# Recognition of LptE by a helical minibinder

The target was the LPS-assembly lipoprotein LptE from Chromatiaceae.

Target sequence: MLLATLLVGCGFALRGTSEIPAELNPILIQGGDGTATGRALLDRLQGSQVRVTEDPREARAIVRILDETRDSRVAAVDRNGKVLAYDLSLRVTSDAVDAGGTPLVPTQRMTLIRTLDNPDIEVLGKREETEMIYRDMEEEAADRLLLRLGAALR

Starting binder sequence: QLSFEEFLRELAENLDDEDIFEFFFSEFEEEDDEAYRAVYEVMRENIDEFEALLSADPDDPFYPARLRRLSADIINRLEDAYYRALARR

Structure prediction before any mutation:
Amino acid sequence: MLLATLLVGCGFALRGTSEIPAELNPILIQGGDGTATGRALLDRLQGSQVRVTEDPREARAIVRILDETRDSRVAAVDRNGKVLAYDLSLRVTSDAVDAGGTPLVPTQRMTLIRTLDNPDIEVLGKREETEMIYRDMEEEAADRLLLRLGAALR
Amino acid sequence: QLSFEEFLRELAENLDDEDIFEFFFSEFEEEDDEAYRAVYEVMRENIDEFEALLSADPDDPFYPARLRRLSADIINRLEDAYYRALARR
Repeated sequence: MLLATLLVGCGFALRGTSEIPAELNPILIQGGDGTATGRALLDRLQGSQVRVTEDPREARAIVRILDETRDSRVAAVDRNGKVLAYDLSLRVTSDAVDAGGTPLVPTQRMTLIRTLDNPDIEVLGKREETEMIYRDMEEEAADRLLLRLGAALR
Repeated sequence: QLSFEEFLRELAENLDDEDIFEFFFSEFEEEDDEAYRAVYEVMRENIDEFEALLSADPDDPFYPARLRRLSADIINRLEDAYYRALARR
């Protein structure tokens, strides 16, 4: 019974080793160089059988990163008004079209949120932790975008 | 317990994103669709955790952050299930 669960289950192994659908070959990423999510997406494709092209007419799918916004907000304060935590959010707006401009994936906004604890942490360490958290979210966003694109082209 | 529409609306409001509600609500016009059933099952798997959080102590200083984060996680799971179901067609 546990073996059947492992074979069907979603988990870190399946997420980190998911095959990129062959029907995405070749793919064009608009906004890839200009956004962290786009760069994470290109890095994911580098390890796959999907070819990236710069020619929109050759592309099977054109994935567009329309907007990428980082935001932080106070998530919790103590009784004295001292900040206990920040919410770090990443919002990515994307869609996909074929070479003729026909929609393949409608415009979607993806929101990822992480909490950063702020109990008297030094400023330098806080900045490094913030960037690490955003990098993790950007990689997750890229994984989700590839999943959604592959599903839409099938 | 929250209905499907009420749950989806709560998630969207917690994220200040009405487009999420409209997306899922319009996509459910085809109630026999495999994608509809897949999304519905993910909602059923997550509604108890969400409702438990709604019943948590509102004086917890982390309560608003937990609610917003859980809402974002659930929405992403719903979207993933939707697209996985489309891939099976």

All structures and binding effects described here were computed rather than measured.

## Helix 4 and the acidic loop region

The first design combined F23L and D80Y and, according to the model, likely bound far more weakly than the start. In binder helix 4, Asp80 had formed salt bridges with target Arg144 and Arg148 and rested against Leu147, while Phe23 in helix 2 only grazed target Pro106. The variant had no reliable bound structure. Losing a carboxylate beside these arginines was a plausible cause, although the swaps were not separated.

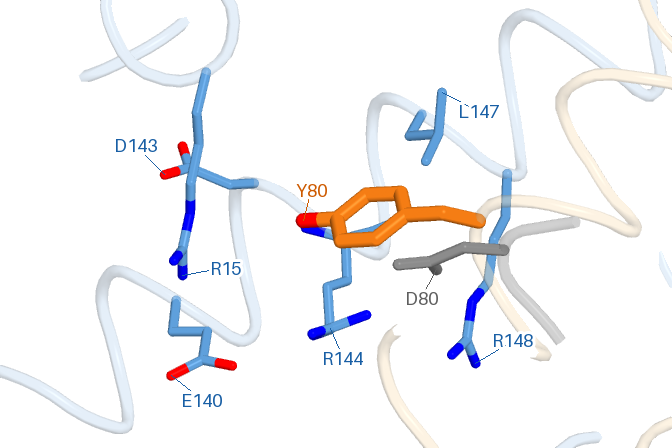
D80Y laid onto the earlier pose near target Arg144, Leu147 and Arg148, with the old side chain gray, the new one orange and target residues blue. Dashes in these pictures mark polar contacts in a single prediction; the text follows the consensus of the predictions, so the two can differ.

For D17W with R69S, predicted affinity fell sharply. The binder's loop residue Asp17 had paired with target Arg109, and Arg69 in helix 4 had lain against target Ile113. Tryptophan carries no complementary charge, and serine lacks arginine's long aliphatic stem. Either loss may explain why the model could not place this binder with confidence.

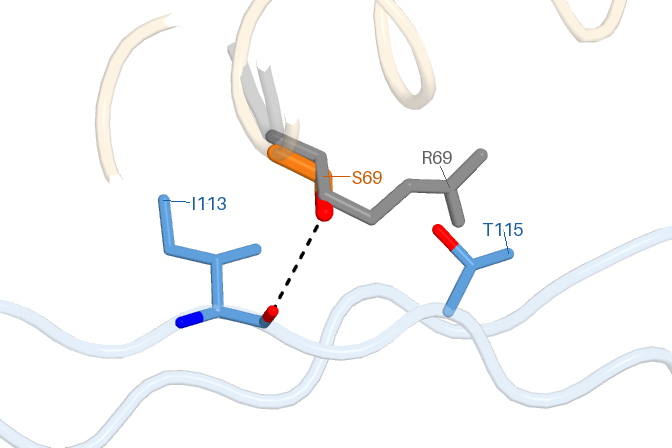
R69S beside target Ile113 and Thr115.

A65S with L78A read as a probable gain in affinity. Both sites lay in helix 4. Ser65 kept alanine's contact with target Ala75 and added a hydrogen bond to target Asp87, as a small hydroxyl group can do without much added bulk. Binder Arg68 also no longer sat near the like charge of target Arg91. Position 78 made no lasting target contact before or after, so the serine offered the more visible explanation, though not an isolated one. This design became the current lead, and both swaps were carried forward.

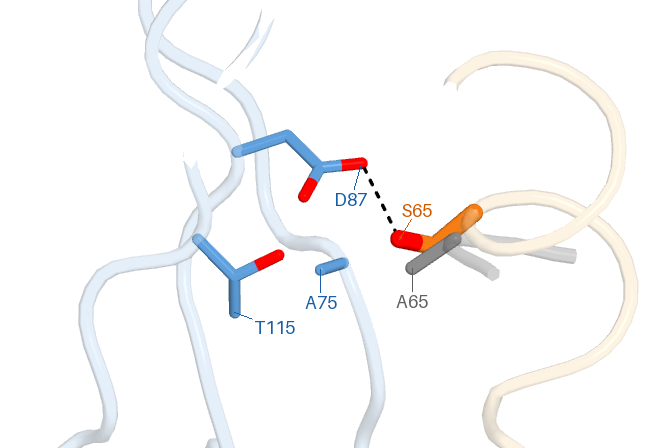
A65S with target Ala75, Asp87 and Thr115.

## The length of helix 4 and its neighbours

The model suggested that D16S with A87V greatly diminished binding relative to the current lead. Near the end of helix 4, Val87 touched target Ala151 and Arg154 just as alanine had, while loop residue 16 lost its faint contact with target Arg91. Backbone hydrogen bonds from binder Leu15 to target Arg91 and from binder Asn76 to target Arg144 also disappeared. Valine branches close to the backbone and suits helices poorly, so it may have disturbed the fit without adding contact.

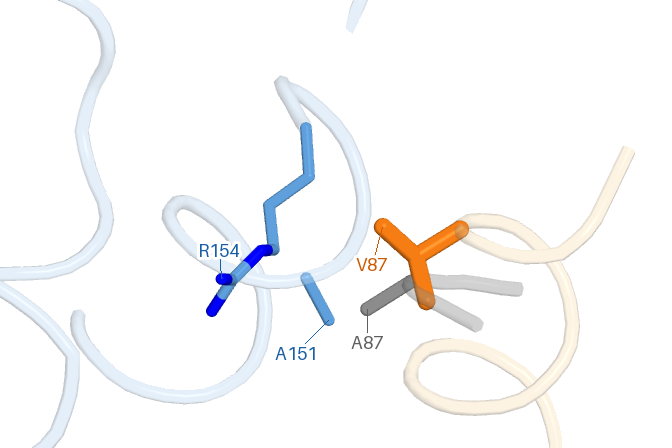
A87V next to target Ala151 and Arg154.

Computed affinity was also far lower with D19L and D80W. Binder Leu19, in helix 2, merely brushed the target around Arg109, where aspartate had made a salt bridge. Trp80 kept the contact with target Leu147 but could not pair with Arg144 or Arg148. Binder Asn76 lost its hydrogen bond to the backbone of target Thr111 and changed how it bonded to Arg144. Binder Phe23 gained packing against target Pro106, apparently too little to repay the lost charge pairs.

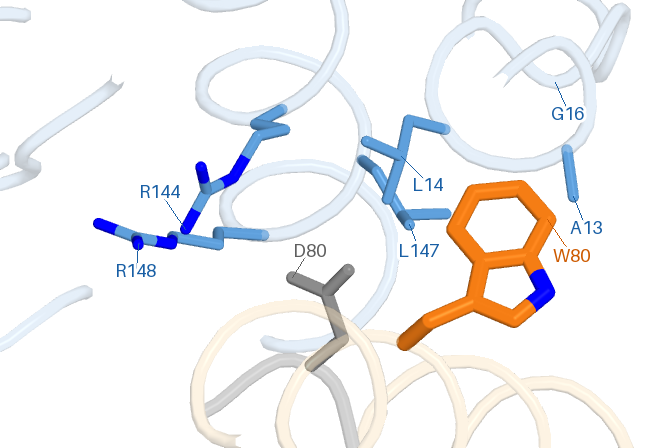
D80W among target Leu14, Arg144, Leu147 and Arg148.

R69Y with A72F probably brought a large loss in affinity, and no dependable complex emerged. In the current lead, binder Arg69 and Ala72 both lay against Ile113 on a target strand, and Arg69 also hydrogen-bonded to Thr115. An alanine in direct contact suggests a close approach of helix to sheet, which may have left no room for aromatic rings.

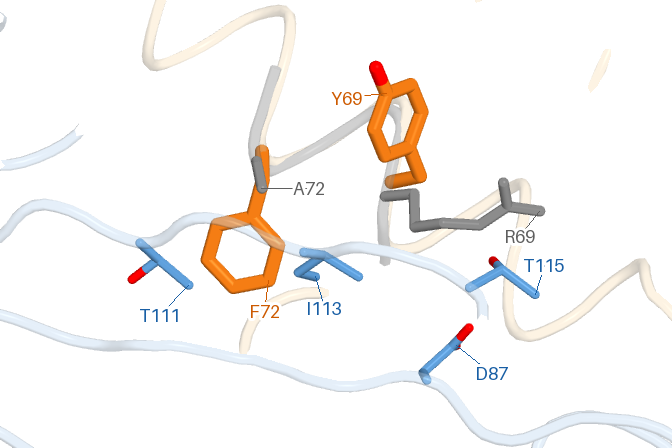
R69Y and A72F facing target Asp87, Thr111, Ile113 and Thr115.

By the model's account, Y83H with A87G weakened binding severely. Binder Tyr83 had packed against target Val105, Gln108 and Arg148 and hydrogen-bonded to Gln108, while Ala87 had met target Ala151 and Arg154. Histidine is shorter than tyrosine, and glycine both removes a methyl group and loosens a helix. This end of helix 4 may therefore have lost its hold, though the variant gave no trustworthy pose to inspect.

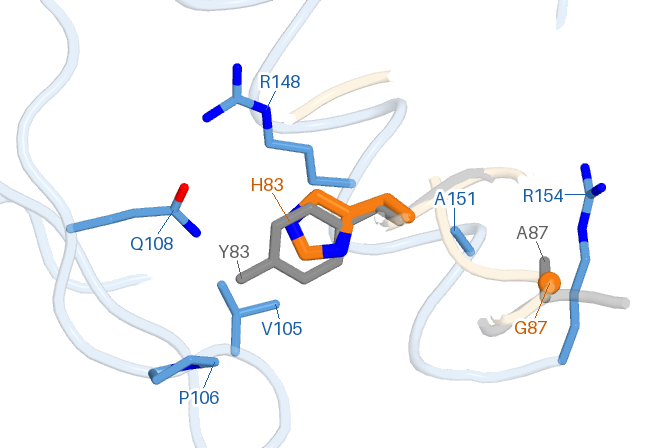
Y83H and A87G laid onto the earlier pose near target Val105, Gln108, Arg148, Ala151 and Arg154.

R69E with D80A sent predicted affinity steeply down. Binder Glu69 still hydrogen-bonded to target Thr115 but no longer touched Ile113, and Ala80 gave up the salt bridges and scarcely reached target Leu147. Binder Ser65 lost its contacts with target Ala75 and Asp87, perhaps because the new glutamate repelled that aspartate. New bonds from binder Asn76 and Glu79 to target Arg144 did not appear to compensate.

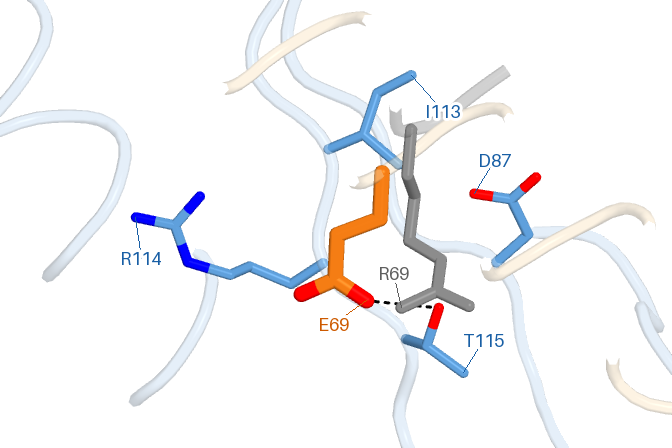
R69E near target Asp87, Ile113, Arg114 and Thr115.

D17N with N76T was judged a probable large loss in affinity. Binder Asn17 hydrogen-bonded to the backbone of target Arg109 in place of aspartate's salt bridge and packing. In the middle of helix 4, Thr76 still touched target Arg144 but lacked the hydrogen bonds that Asn76 had made to it and to the backbone of Thr111. Both swaps looked conservative, yet one removed a charge and the other shortened the reach of a polar group.

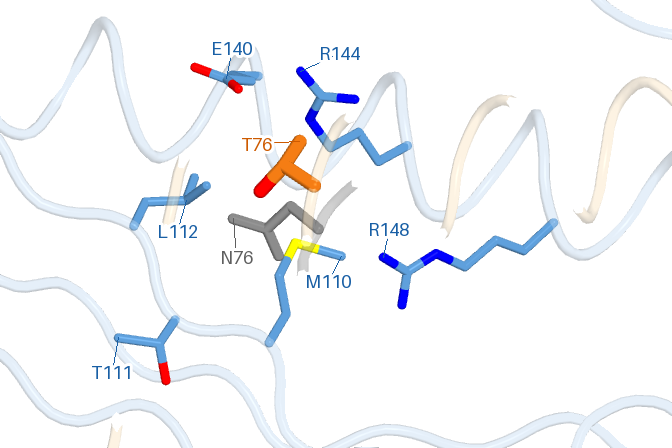
N76T among target Met110, Thr111, Leu112, Arg144 and Arg148.

In the model, D73Y with A87L likely enhanced binding. Binder Leu87 packed against target Glu19, Gly150 and Ala151, and its backbone hydrogen-bonded to Arg154. Leucine favours helices and branches farther out than valine, which may have let it cover surface that the smaller residues missed. Elsewhere, binder Asp16 gained a backbone hydrogen bond to target Arg109, Asn76 gained a hydrogen bond to target Arg144, and Tyr83 reached target Leu147, while Leu15 released target Arg91. Position 73, also in helix 4, had no steady target contact in either form, and its contribution remained unknown. Both swaps were kept, making this the current lead.

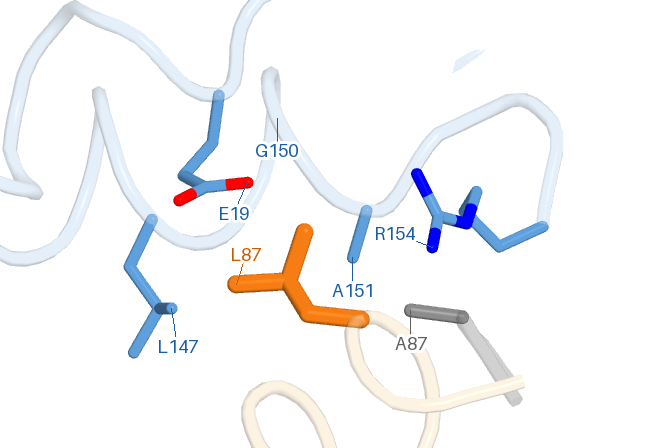
A87L with target Glu19, Leu147, Gly150, Ala151 and Arg154.

## Helices 1 to 3

With D19E and F21K, both in helix 2, computed affinity dropped far below that of the current lead. Binder Asp19 no longer held the target steadily in the lead, and the longer Glu19 made a salt bridge to target Arg109. However, binder Asp16 lost its backbone bond to that arginine. Residue 21 stayed clear of the target, so any harm from lysine was presumably indirect, perhaps through the binder's own packing.

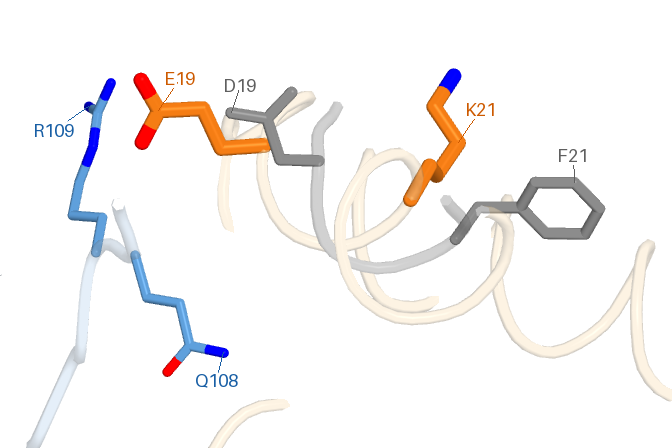
D19E and F21K, with target Gln108 and Arg109.

F21K with S55N, a swap in helix 3, probably cost a great deal of affinity. Neither position had lasting contact with the target before or after, and binder Leu15 even regained its backbone bond to target Arg91. The contacts did not explain the result. The recurrence of F21K hinted that the phenylalanine supported the binder's fold.

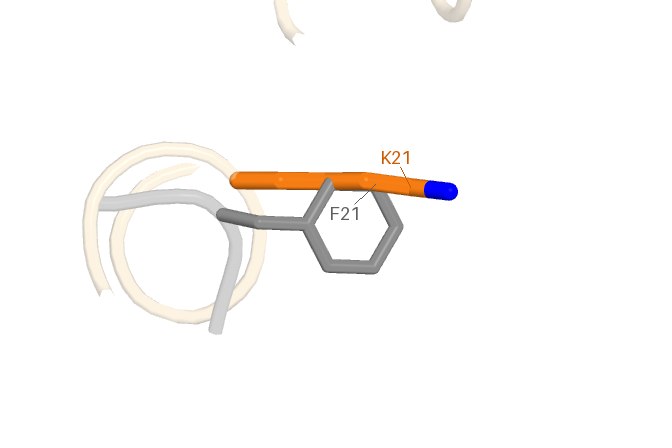
F21K, with no target residue close enough to be drawn.

The model indicated that N14Y with D19E much reduced binding. Residue 14, in binder helix 1, made no steady target contact as either asparagine or tyrosine, and this time Glu19 only skimmed target Arg109. The bond from binder Leu15 to target Arg91 returned here too, so it was a poor guide to predicted affinity. The contacts offered no clear cause for the loss.

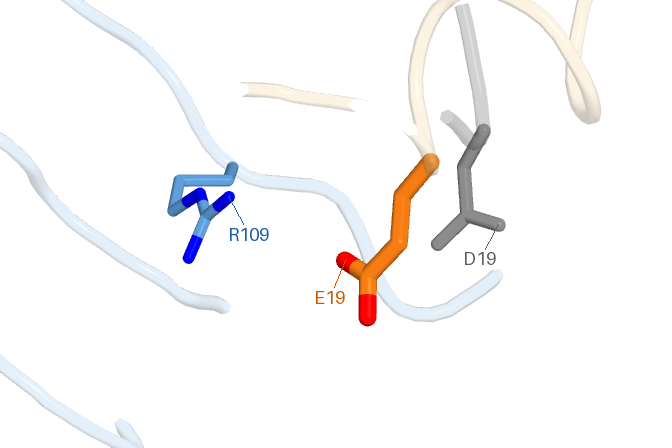
D19E beside target Arg109.

## The C-terminal rim

Predicted affinity was far lower for D33E with R84Y. In helix 4, Arg84 had packed against target Leu147 despite lying near the like-charged target Arg15. Tyr84 removed that repulsion but made no steady contact, and loop residue 33 made none in either form. Binder Asp80 regained a salt bridge to target Arg148, but Asp16, Phe23 and Arg68 lost contacts with target Arg109, Gln108 and Ile113, respectively. The packing of Arg84 may have been worth more than its charge cost.

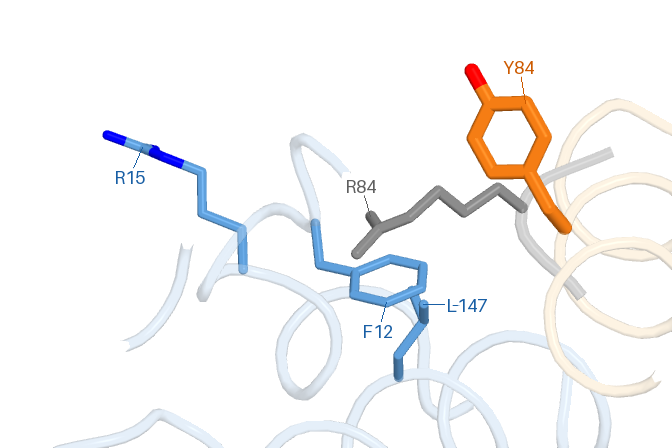
R84Y near target Phe12, Arg15 and Leu147.

L86K with R88A, at the end of helix 4, read as a probable steep loss in affinity. Binder Leu86 had rested on target Ala151, a nonpolar contact that lysine did not keep, whereas position 88 had no steady partner either way. Binder Asp16, Arg68 and Asn76 also lost interactions with target Arg109, Ile113 and Arg144. A charge at this hydrophobic spot may have unsettled the wider interface.

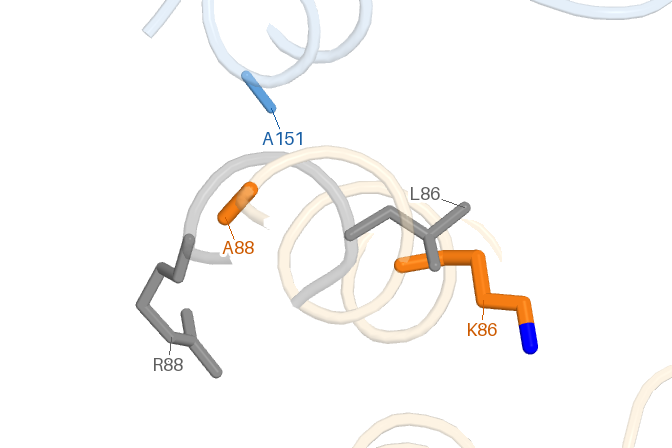
L86K and R88A near target Ala151, with the old binder laid onto the new pose.

## The interface as a whole

The best design carried A65S, D73Y, L78A and A87L. It was predicted to bind far better than the start, with a confidently modelled interface.

Final binder sequence: QLSFEEFLRELAENLDDEDIFEFFFSEFEEEDDEAYRAVYEVMRENIDEFEALLSADPDDPFYPSRLRRLSAYIINRAEDAYYRALLRR

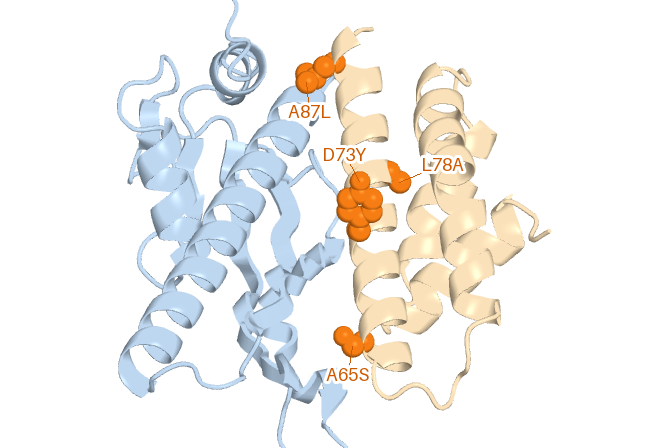
The whole final complex, with the target pale blue, the binder pale orange and side chains that differ from the start as orange spheres.

Because every design paired its swaps, the preferences at single positions remained inferences. The predictions favoured an interface carried by binder helix 4. Against the target's sheet, they favoured a small hydrogen-bonding serine at 65 for target Asp87, and a compact alanine at 72 over target Ile113. Arginine suited 69, where it packed on Ile113, bonded to target Thr115 and, in the best design, paired with Asp87.

At the centre, the modelled interface used asparagine at 76 to link target Thr111 and Arg144, and acids at 79 and 80 for target Arg148 and Arg144. Toward the C-terminus, the predictions favoured Tyr83, Arg84 and leucines at 86 and 87 over the target helix bearing Leu147 and Ala151. At the edge, they favoured keeping binder Asp16 and Asp17 beside target Arg109.

They disfavoured designs that removed the charge at 80, put rings at 69 and 72, shortened 69, 76 or 83, or placed glycine or valine at 87. Lysine fared poorly both at 86 and at 21, where even a site clear of the target appeared to need its hydrophobic side chain.